# Antibody Fv mutations against a bacterial core-binding domain protein

The target was a bacterial core-binding (CB) domain-containing protein.

Target sequence: MNNEQQQRSDYLYEQHVTHLTLQGKRPATIDGYSRALRRITHHLDKSPDTLTTDDLKRYFAQLIKTHSWSTVRIVRIVRNGLQFFFKHVLQRGWER

Starting Fv, numbered sequentially along each chain: VH: EVTLKESGPALVKPTQTLTLTCTFSGFSLSTVYFDVGWIRQPPGKALEWLANILHLDRQIYNPSLKNRLTISKDTSKNQVVLTMTNMDPVDTATYYCARETLKGFDVWGQGTMVTVSS VL: DIQMTQSPSSLSASVGDRVTITCLASEDIFNYLAWYQQKPGKAPKLLIYAADKLMSGVPSRFSGSGSGTDYTLTISSLQPEDFATYYCQQDVFRPATFGGGTKVEIK

Here is the predicted structure of the unmutated complex.
């Protein structure tokens, strides 16, 4: 990402945390959701607002290949964190 | 260059409260997240994570120590403060503060040795 | 909590040797694993993050590999400055947890 894309990403990450905080989410939930968003977008080297349905499908498919209870836990955290971000920060629909 | 330095007492008596201060310099203004954690290491033993203070002053604690720990940040002094109540000889350790990023704890202080004894 | 088990707890090696240290997580940690080097009297130094990515300035003789629960740090040709204790750490779930350490000694 270039400097403008990084500045936009940083702004969106802050908005994610801010909206979670204002909705009274617990600190552990905010930590989990914010780290999940940052990790997926850093892995893909994309601004979080440019994540596509195909990006998310590939990422979840890779996570679900393992059948541990930690897989269930991380999938839930990633899904809920992204759903919150899309709904409240980007004001977009989420159908996953 | 980011640097961190721990300060506080070297000797604490059992049952007393330990207060440690982490002082920062050289911070990048372009950093969106500035998280600081405390990690301790008993002599000759493994590292143990204690607490982080996160963006918007959110606190996350090791559940095994949650009732004994308080972490706070004073941005005007570039300081993070950890308090730990009811100290015991098993809490004897070197205490480190460190900056956390997605990569891990990438900048550490030199550490401060705290001995808990009668 | 995720427990991290390192092996061996110590090893002796000569300069130039290939050294392998393993880290076993009690659960899948999805490659969110870091390796630290610690010399006596010093703070730990982050070497590797995300299981296999080197921090800036870390010599290329260090490498990380693994997936799932099993992770490995390799030093391809041990140098005198590499004698230290090495720790793995998972960063997928709080509390962050560290392995018990592997002390690498010269012999």

All structures and binding effects described here were predicted by computation, and none was measured in an experiment.

## Step 1: heavy-chain Val32Leu/Ile60Tyr, light-chain Asp28Glu

The predicted effect of these mutations was negative, leaving the starting design as the current lead. Heavy-chain Leu32 lost valine's contact with target Asp10, while Tyr60 added a hydrogen bond to the target Pro27 backbone. Light-chain Glu28 exchanged a backbone hydrogen bond with target Ser70 for a bond to Ser68. No single mutation could be blamed.

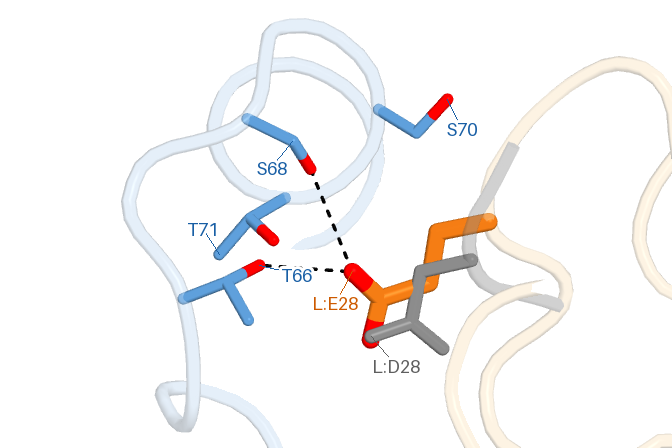
Light-chain Asp28Glu, with the old side chain gray, the new one orange, and target Thr66, Ser68, Ser70 and Thr71 blue. These views use one predicted model apiece and draw its polar contacts as dashes; the discussion ignores those that don't recur across predictions.

## Step 2: light-chain Asp91Leu/Arg94Gln

This pair had a strongly negative predicted effect. Light-chain Asp91 had formed salt bridges with target Arg35 and Arg39, and light-chain Arg94 with target Asp31. The variant could not be placed reliably on the target, plausibly because those complementary charges were gone.

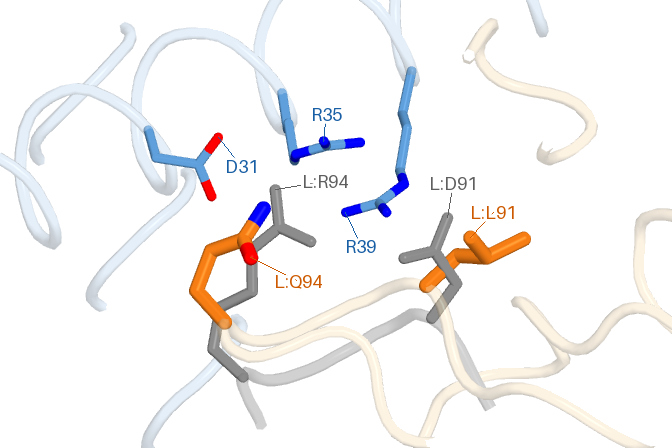
Light-chain Asp91Leu/Arg94Gln with target Asp31, Arg35 and Arg39.

## Step 3: heavy-chain Val32Ile, light-chain Phe93Asp

Here the predicted effect was negative. Light-chain Phe93 had rested against target Ser70, Arg73, Ile74 and Ile77, whereas aspartate made only a salt bridge to Arg73, probably a poor exchange for nonpolar packing. Heavy-chain residue 32 shifted from target Asp10 to Tyr13 and Arg38.

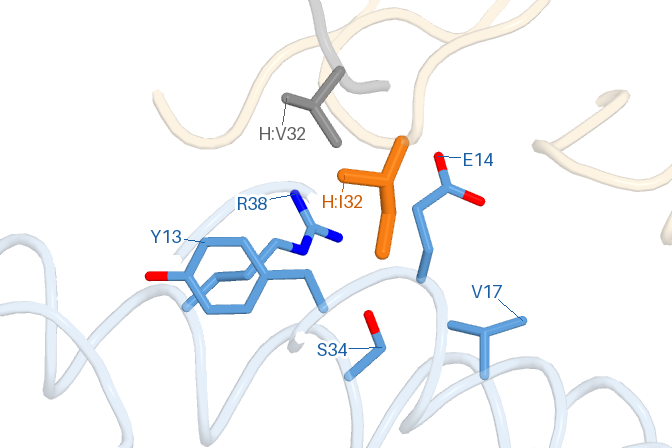
Heavy-chain Val32Ile near target Tyr13 and Arg38, with the old binder overlaid on the new pose.

## Step 4: heavy-chain Arg58Asn/Lys103Phe

The predicted effect was positive, and this variant became the current lead. In CDR-H2, Asn58 kept arginine's contact with target Ile30 and added packing against Pro27 and a hydrogen bond to its backbone. In CDR-H3, Phe103 reached target His42, whereas lysine had lacked a stable partner. Either gain may have outweighed the loss of the salt bridge between light-chain Asp91 and target Arg39.

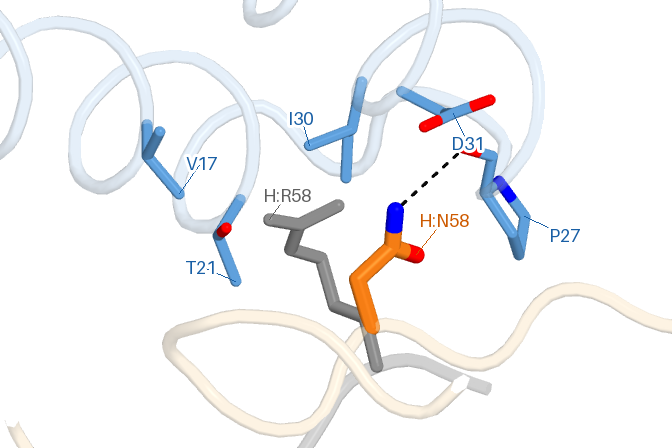
Heavy-chain Arg58Asn with target Pro27, Ile30 and Asp31.

## Step 5: heavy-chain Val32Ile/Asn58Leu

These mutations were about neutral in prediction and were not kept. Heavy-chain Leu58 gave up the hydrogen bond to target Pro27 but lay against Pro27, Ile30 and Asp31. Heavy-chain Ile32 added target Asp10 to the Tyr13 and Glu14 contacts that valine made in the current lead, perhaps compensating.

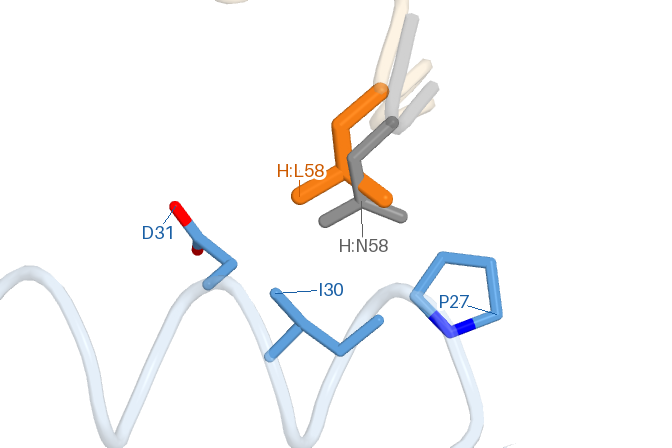
Heavy-chain Asn58Leu with target Pro27, Ile30 and Asp31.

## Step 6: heavy-chain Tyr33Arg, light-chain Val92Ile/Arg94Leu

A large negative effect was predicted. Heavy-chain Arg33 replaced tyrosine's hydrogen bond to target Asp10 with a salt bridge. Light-chain Ile92 touched target Ile74 but lost a backbone hydrogen bond to Arg39. The salt bridges from light-chain positions 94 and 91 to target Asp31 and Arg35 also disappeared, suggesting, as in step 2, that this charged cluster mattered.

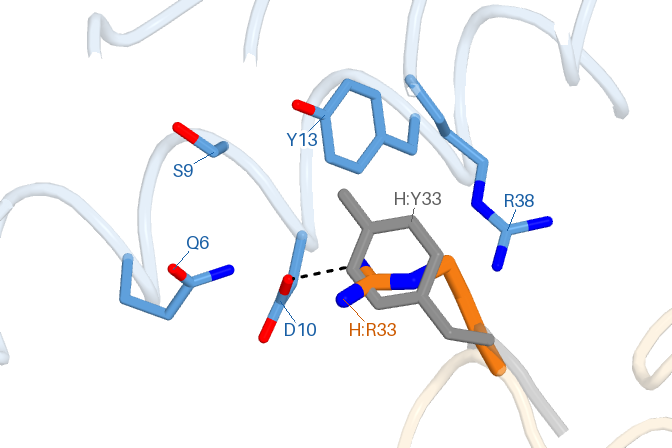
Heavy-chain Tyr33Arg with target Asp10, Tyr13 and Arg38.

## Step 7: heavy-chain Asp35Glu/Leu54Met/His55Phe

With a positive predicted effect, this combination became the current lead. Heavy-chain Phe55 lost histidine's hydrogen bond to target Glu14 but covered both Glu14 and Val17, a partly nonpolar helix surface that may suit a phenyl ring. The other contacts did not explain the gain. Heavy-chain Met54 lost contact with target Asp31, and heavy-chain Glu35 gave up a salt bridge to target Arg38 and sat near the like-charged Asp31.

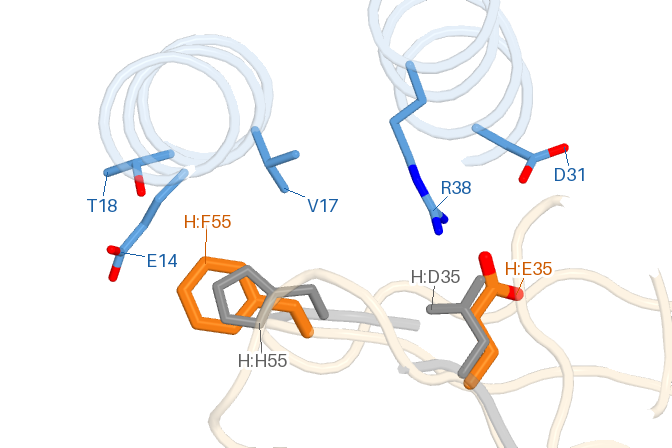
Heavy-chain Asp35Glu/His55Phe with target Glu14, Val17, Asp31 and Arg38.

## Step 8: light-chain Phe30Ala/Val92Leu

The pair's predicted effect was negative. Light-chain Phe30 had covered target Leu63, Ser70, Thr71 and Ile74, and the much smaller alanine held none of them. Light-chain Leu92 gained contact with target Ile74 and a backbone hydrogen bond to Arg35, apparently too little to replace the ring.

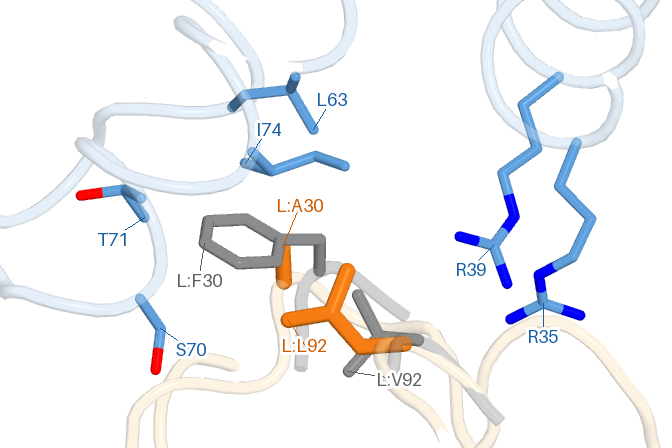
Light-chain Phe30Ala/Val92Leu with target Arg35, Arg39, Leu63 and Ile74.

## Step 9: heavy-chain Phe55Trp, light-chain Asp28Ser/Val92Leu

Predicted binding was essentially unchanged, so the current lead stayed. Heavy-chain Trp55 met target Glu14 and Val17, as phenylalanine had. Light-chain Ser28 lost hydrogen bonds to target Thr66 and Ser68 but retained the backbone bond with Ser70. New packing, including light-chain Leu92 against target Ile74, may have balanced the loss.

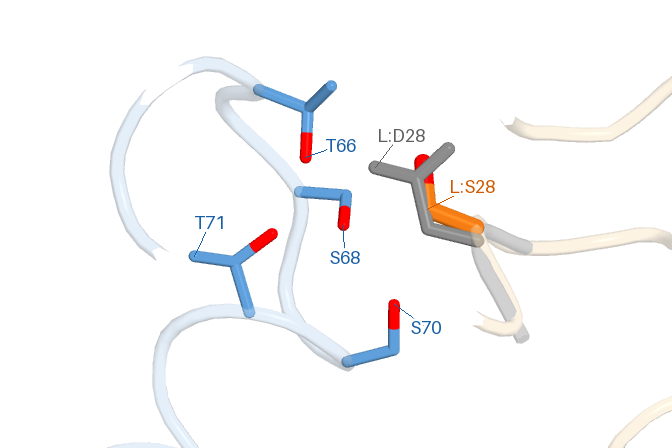
Light-chain Asp28Ser with target Thr66, Ser68 and Ser70.

## Step 10: heavy-chain Asn58Phe/Phe103Ser

The predicted effect was strongly negative. Heavy-chain Ser103 no longer reached target His42, and heavy-chain Phe58 lay against target Pro27, Ile30 and Asp31 without asparagine's hydrogen bond. Losing that bond had been tolerated in step 5, so the missing ring at 103 or the added bulk at 58 seemed a likelier cause.

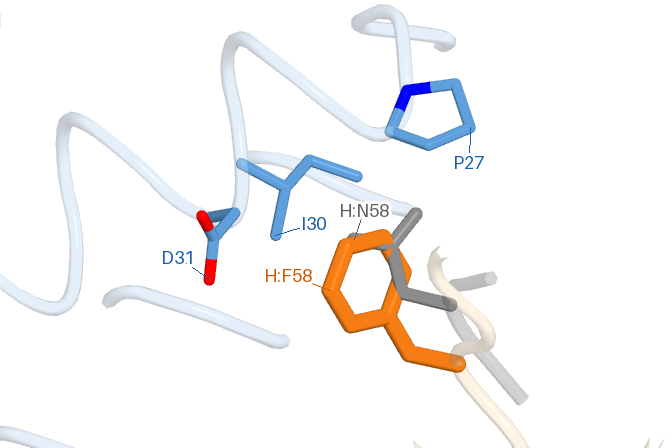
Heavy-chain Asn58Phe with target Pro27, Ile30 and Asp31.

## Step 11: heavy-chain Asn58Gln/Ile60Asp/Leu102Ile

Together these gave a large negative predicted effect, and no dependable binding geometry emerged. Heavy-chain Ile60 had touched target Pro27 and Asp31, so an aspartate there may have been repelled. The contacts of heavy-chain Asn58 with target Pro27 and Ile30, and of heavy-chain Leu102 with target Arg38 and Arg39, could also have suffered.

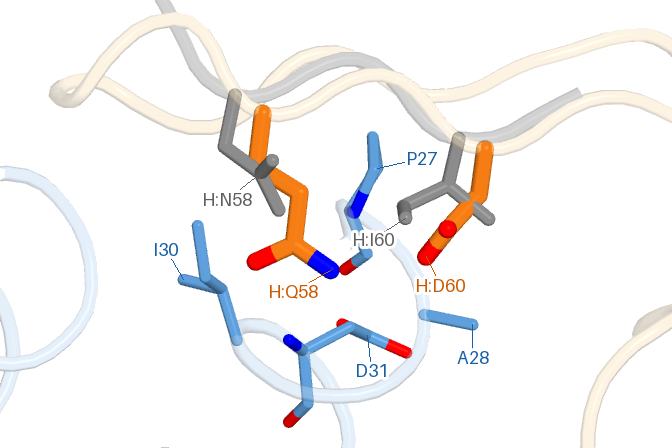
Heavy-chain Asn58Gln/Ile60Asp near target Pro27, Ile30 and Asp31, with the variant overlaid on the earlier design's pose.

## Step 12: heavy-chain Glu35Asn, light-chain Glu27Ile

The predicted effect was roughly neutral, and neither mutation was retained. Light-chain Ile27 touched target Ser70, as glutamate had. Heavy-chain Asn35 removed the like charge near target Asp31 but found no lasting partner. Any relief may have been offset elsewhere, since light-chain Asp28 lost its hydrogen bond to target Thr66.

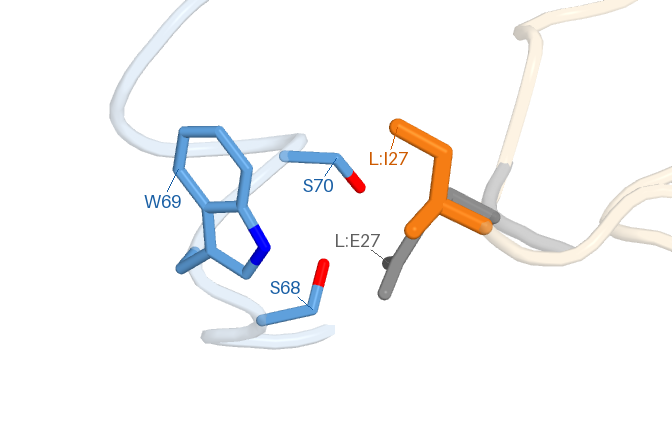
Light-chain Glu27Ile with target Ser68, Trp69 and Ser70.

## Step 13: heavy-chain Glu35Met, light-chain Glu27Tyr/Phe30Ser

A negative effect was predicted for this set. Heavy-chain Met35 removed the charge near target Asp31 but made little contact, and light-chain Tyr27 added packing against target Trp69. Light-chain Ser30 only grazed target Thr71 and Ile74 and lost Leu63 and Ser70. As in step 8, removal of the ring was the probable cost.

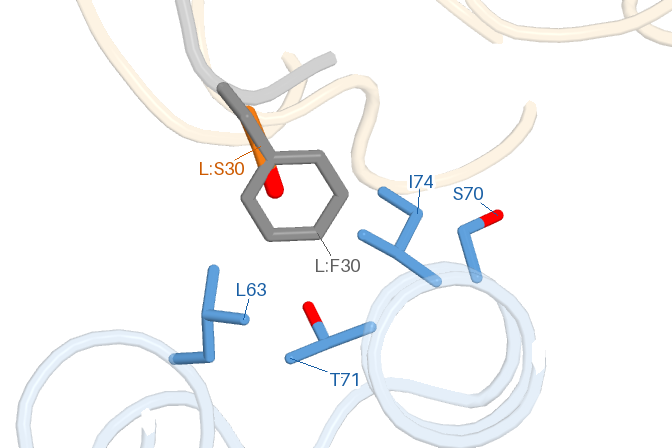
Light-chain Phe30Ser with target Leu63, Ser70, Thr71 and Ile74.

## Step 14: heavy-chain Val32Ile, light-chain Phe93Asp

Repeated on the current lead, the step 3 mutations again had a negative predicted effect. Heavy-chain Ile32 added contact with target Asp10, as in the neutral step 5. That pointed to light-chain Asp93, which once more traded broad packing on the target helix for a salt bridge with its Arg73.

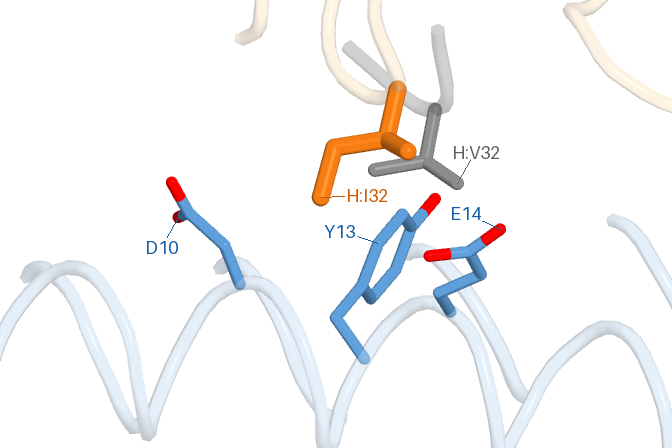
Heavy-chain Val32Ile with target Asp10, Tyr13 and Glu14.

## Step 15: heavy-chain Asn58Leu, light-chain Phe93Asp

This pairing was strongly negative in prediction. Light-chain Asp93 held only target Arg73, while heavy-chain Leu58 kept target Ile30 but lost Pro27. Light-chain Asp28 also lost its hydrogen bonds to target Thr66 and Ser70. Weakening the contacts of both chains at once may explain the larger penalty than in step 14.

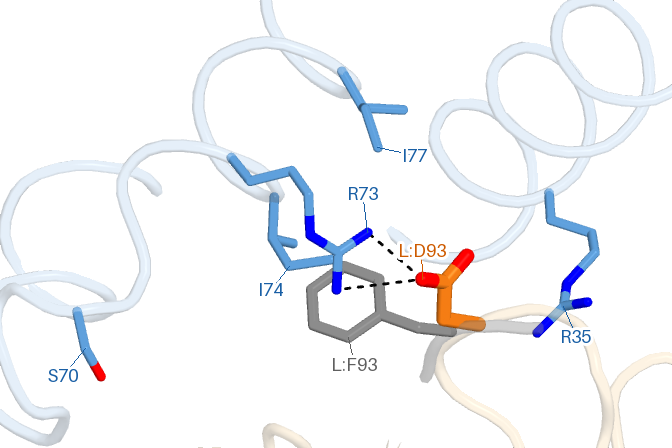
Light-chain Phe93Asp with target Ser70, Arg73, Ile74 and Ile77.

## Final design: heavy-chain Asp35Glu/Leu54Met/His55Phe/Arg58Asn/Lys103Phe

The best design combined the mutations from steps 4 and 7 and left the light chain unchanged. Relative to the start, the predicted effect was strongly positive, and the interface was modelled with confidence.

Final sequence: VH: EVTLKESGPALVKPTQTLTLTCTFSGFSLSTVYFEVGWIRQPPGKALEWLANIMFLDNQIYNPSLKNRLTISKDTSKNQVVLTMTNMDPVDTATYYCARETLFGFDVWGQGTMVTVSS VL: DIQMTQSPSSLSASVGDRVTITCLASEDIFNYLAWYQQKPGKAPKLLIYAADKLMSGVPSRFSGSGSGTDYTLTISSLQPEDFATYYCQQDVFRPATFGGGTKVEIK

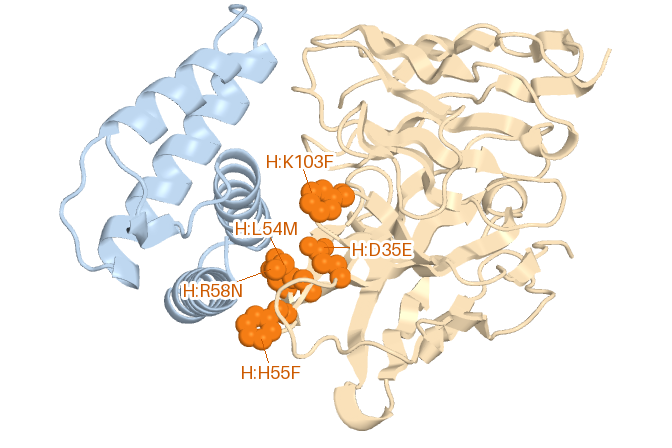
The final complex, with the target pale blue, the binder pale orange and side chains that differ from the start as orange spheres.

On the light chain, the predictions favored phenylalanines at positions 30 and 93, covering the nonpolar surface around target Ile74. They also favored light-chain Asp91 and Arg94, which complemented target Arg35 and Asp31. Light-chain positions 27 and 28 appeared more tolerant.

On the heavy chain, they favored aromatic rings at 55, against target Glu14 and Val17, and at 103, against target His42. The preferred design also had a compact hydrogen-bond donor at 58 beside target Pro27 and retained aliphatic side chains at 60 and 102. Because mutations always came in groups, these individual preferences remain inferences.

The predictions argued against replacing the light-chain phenylalanines or heavy-chain Phe103 with small or polar residues, neutralizing the CDR-L3 charges, or placing an acid at heavy-chain 60. Variants that gained a salt bridge at the expense of an aromatic ring consistently had poorer predicted binding.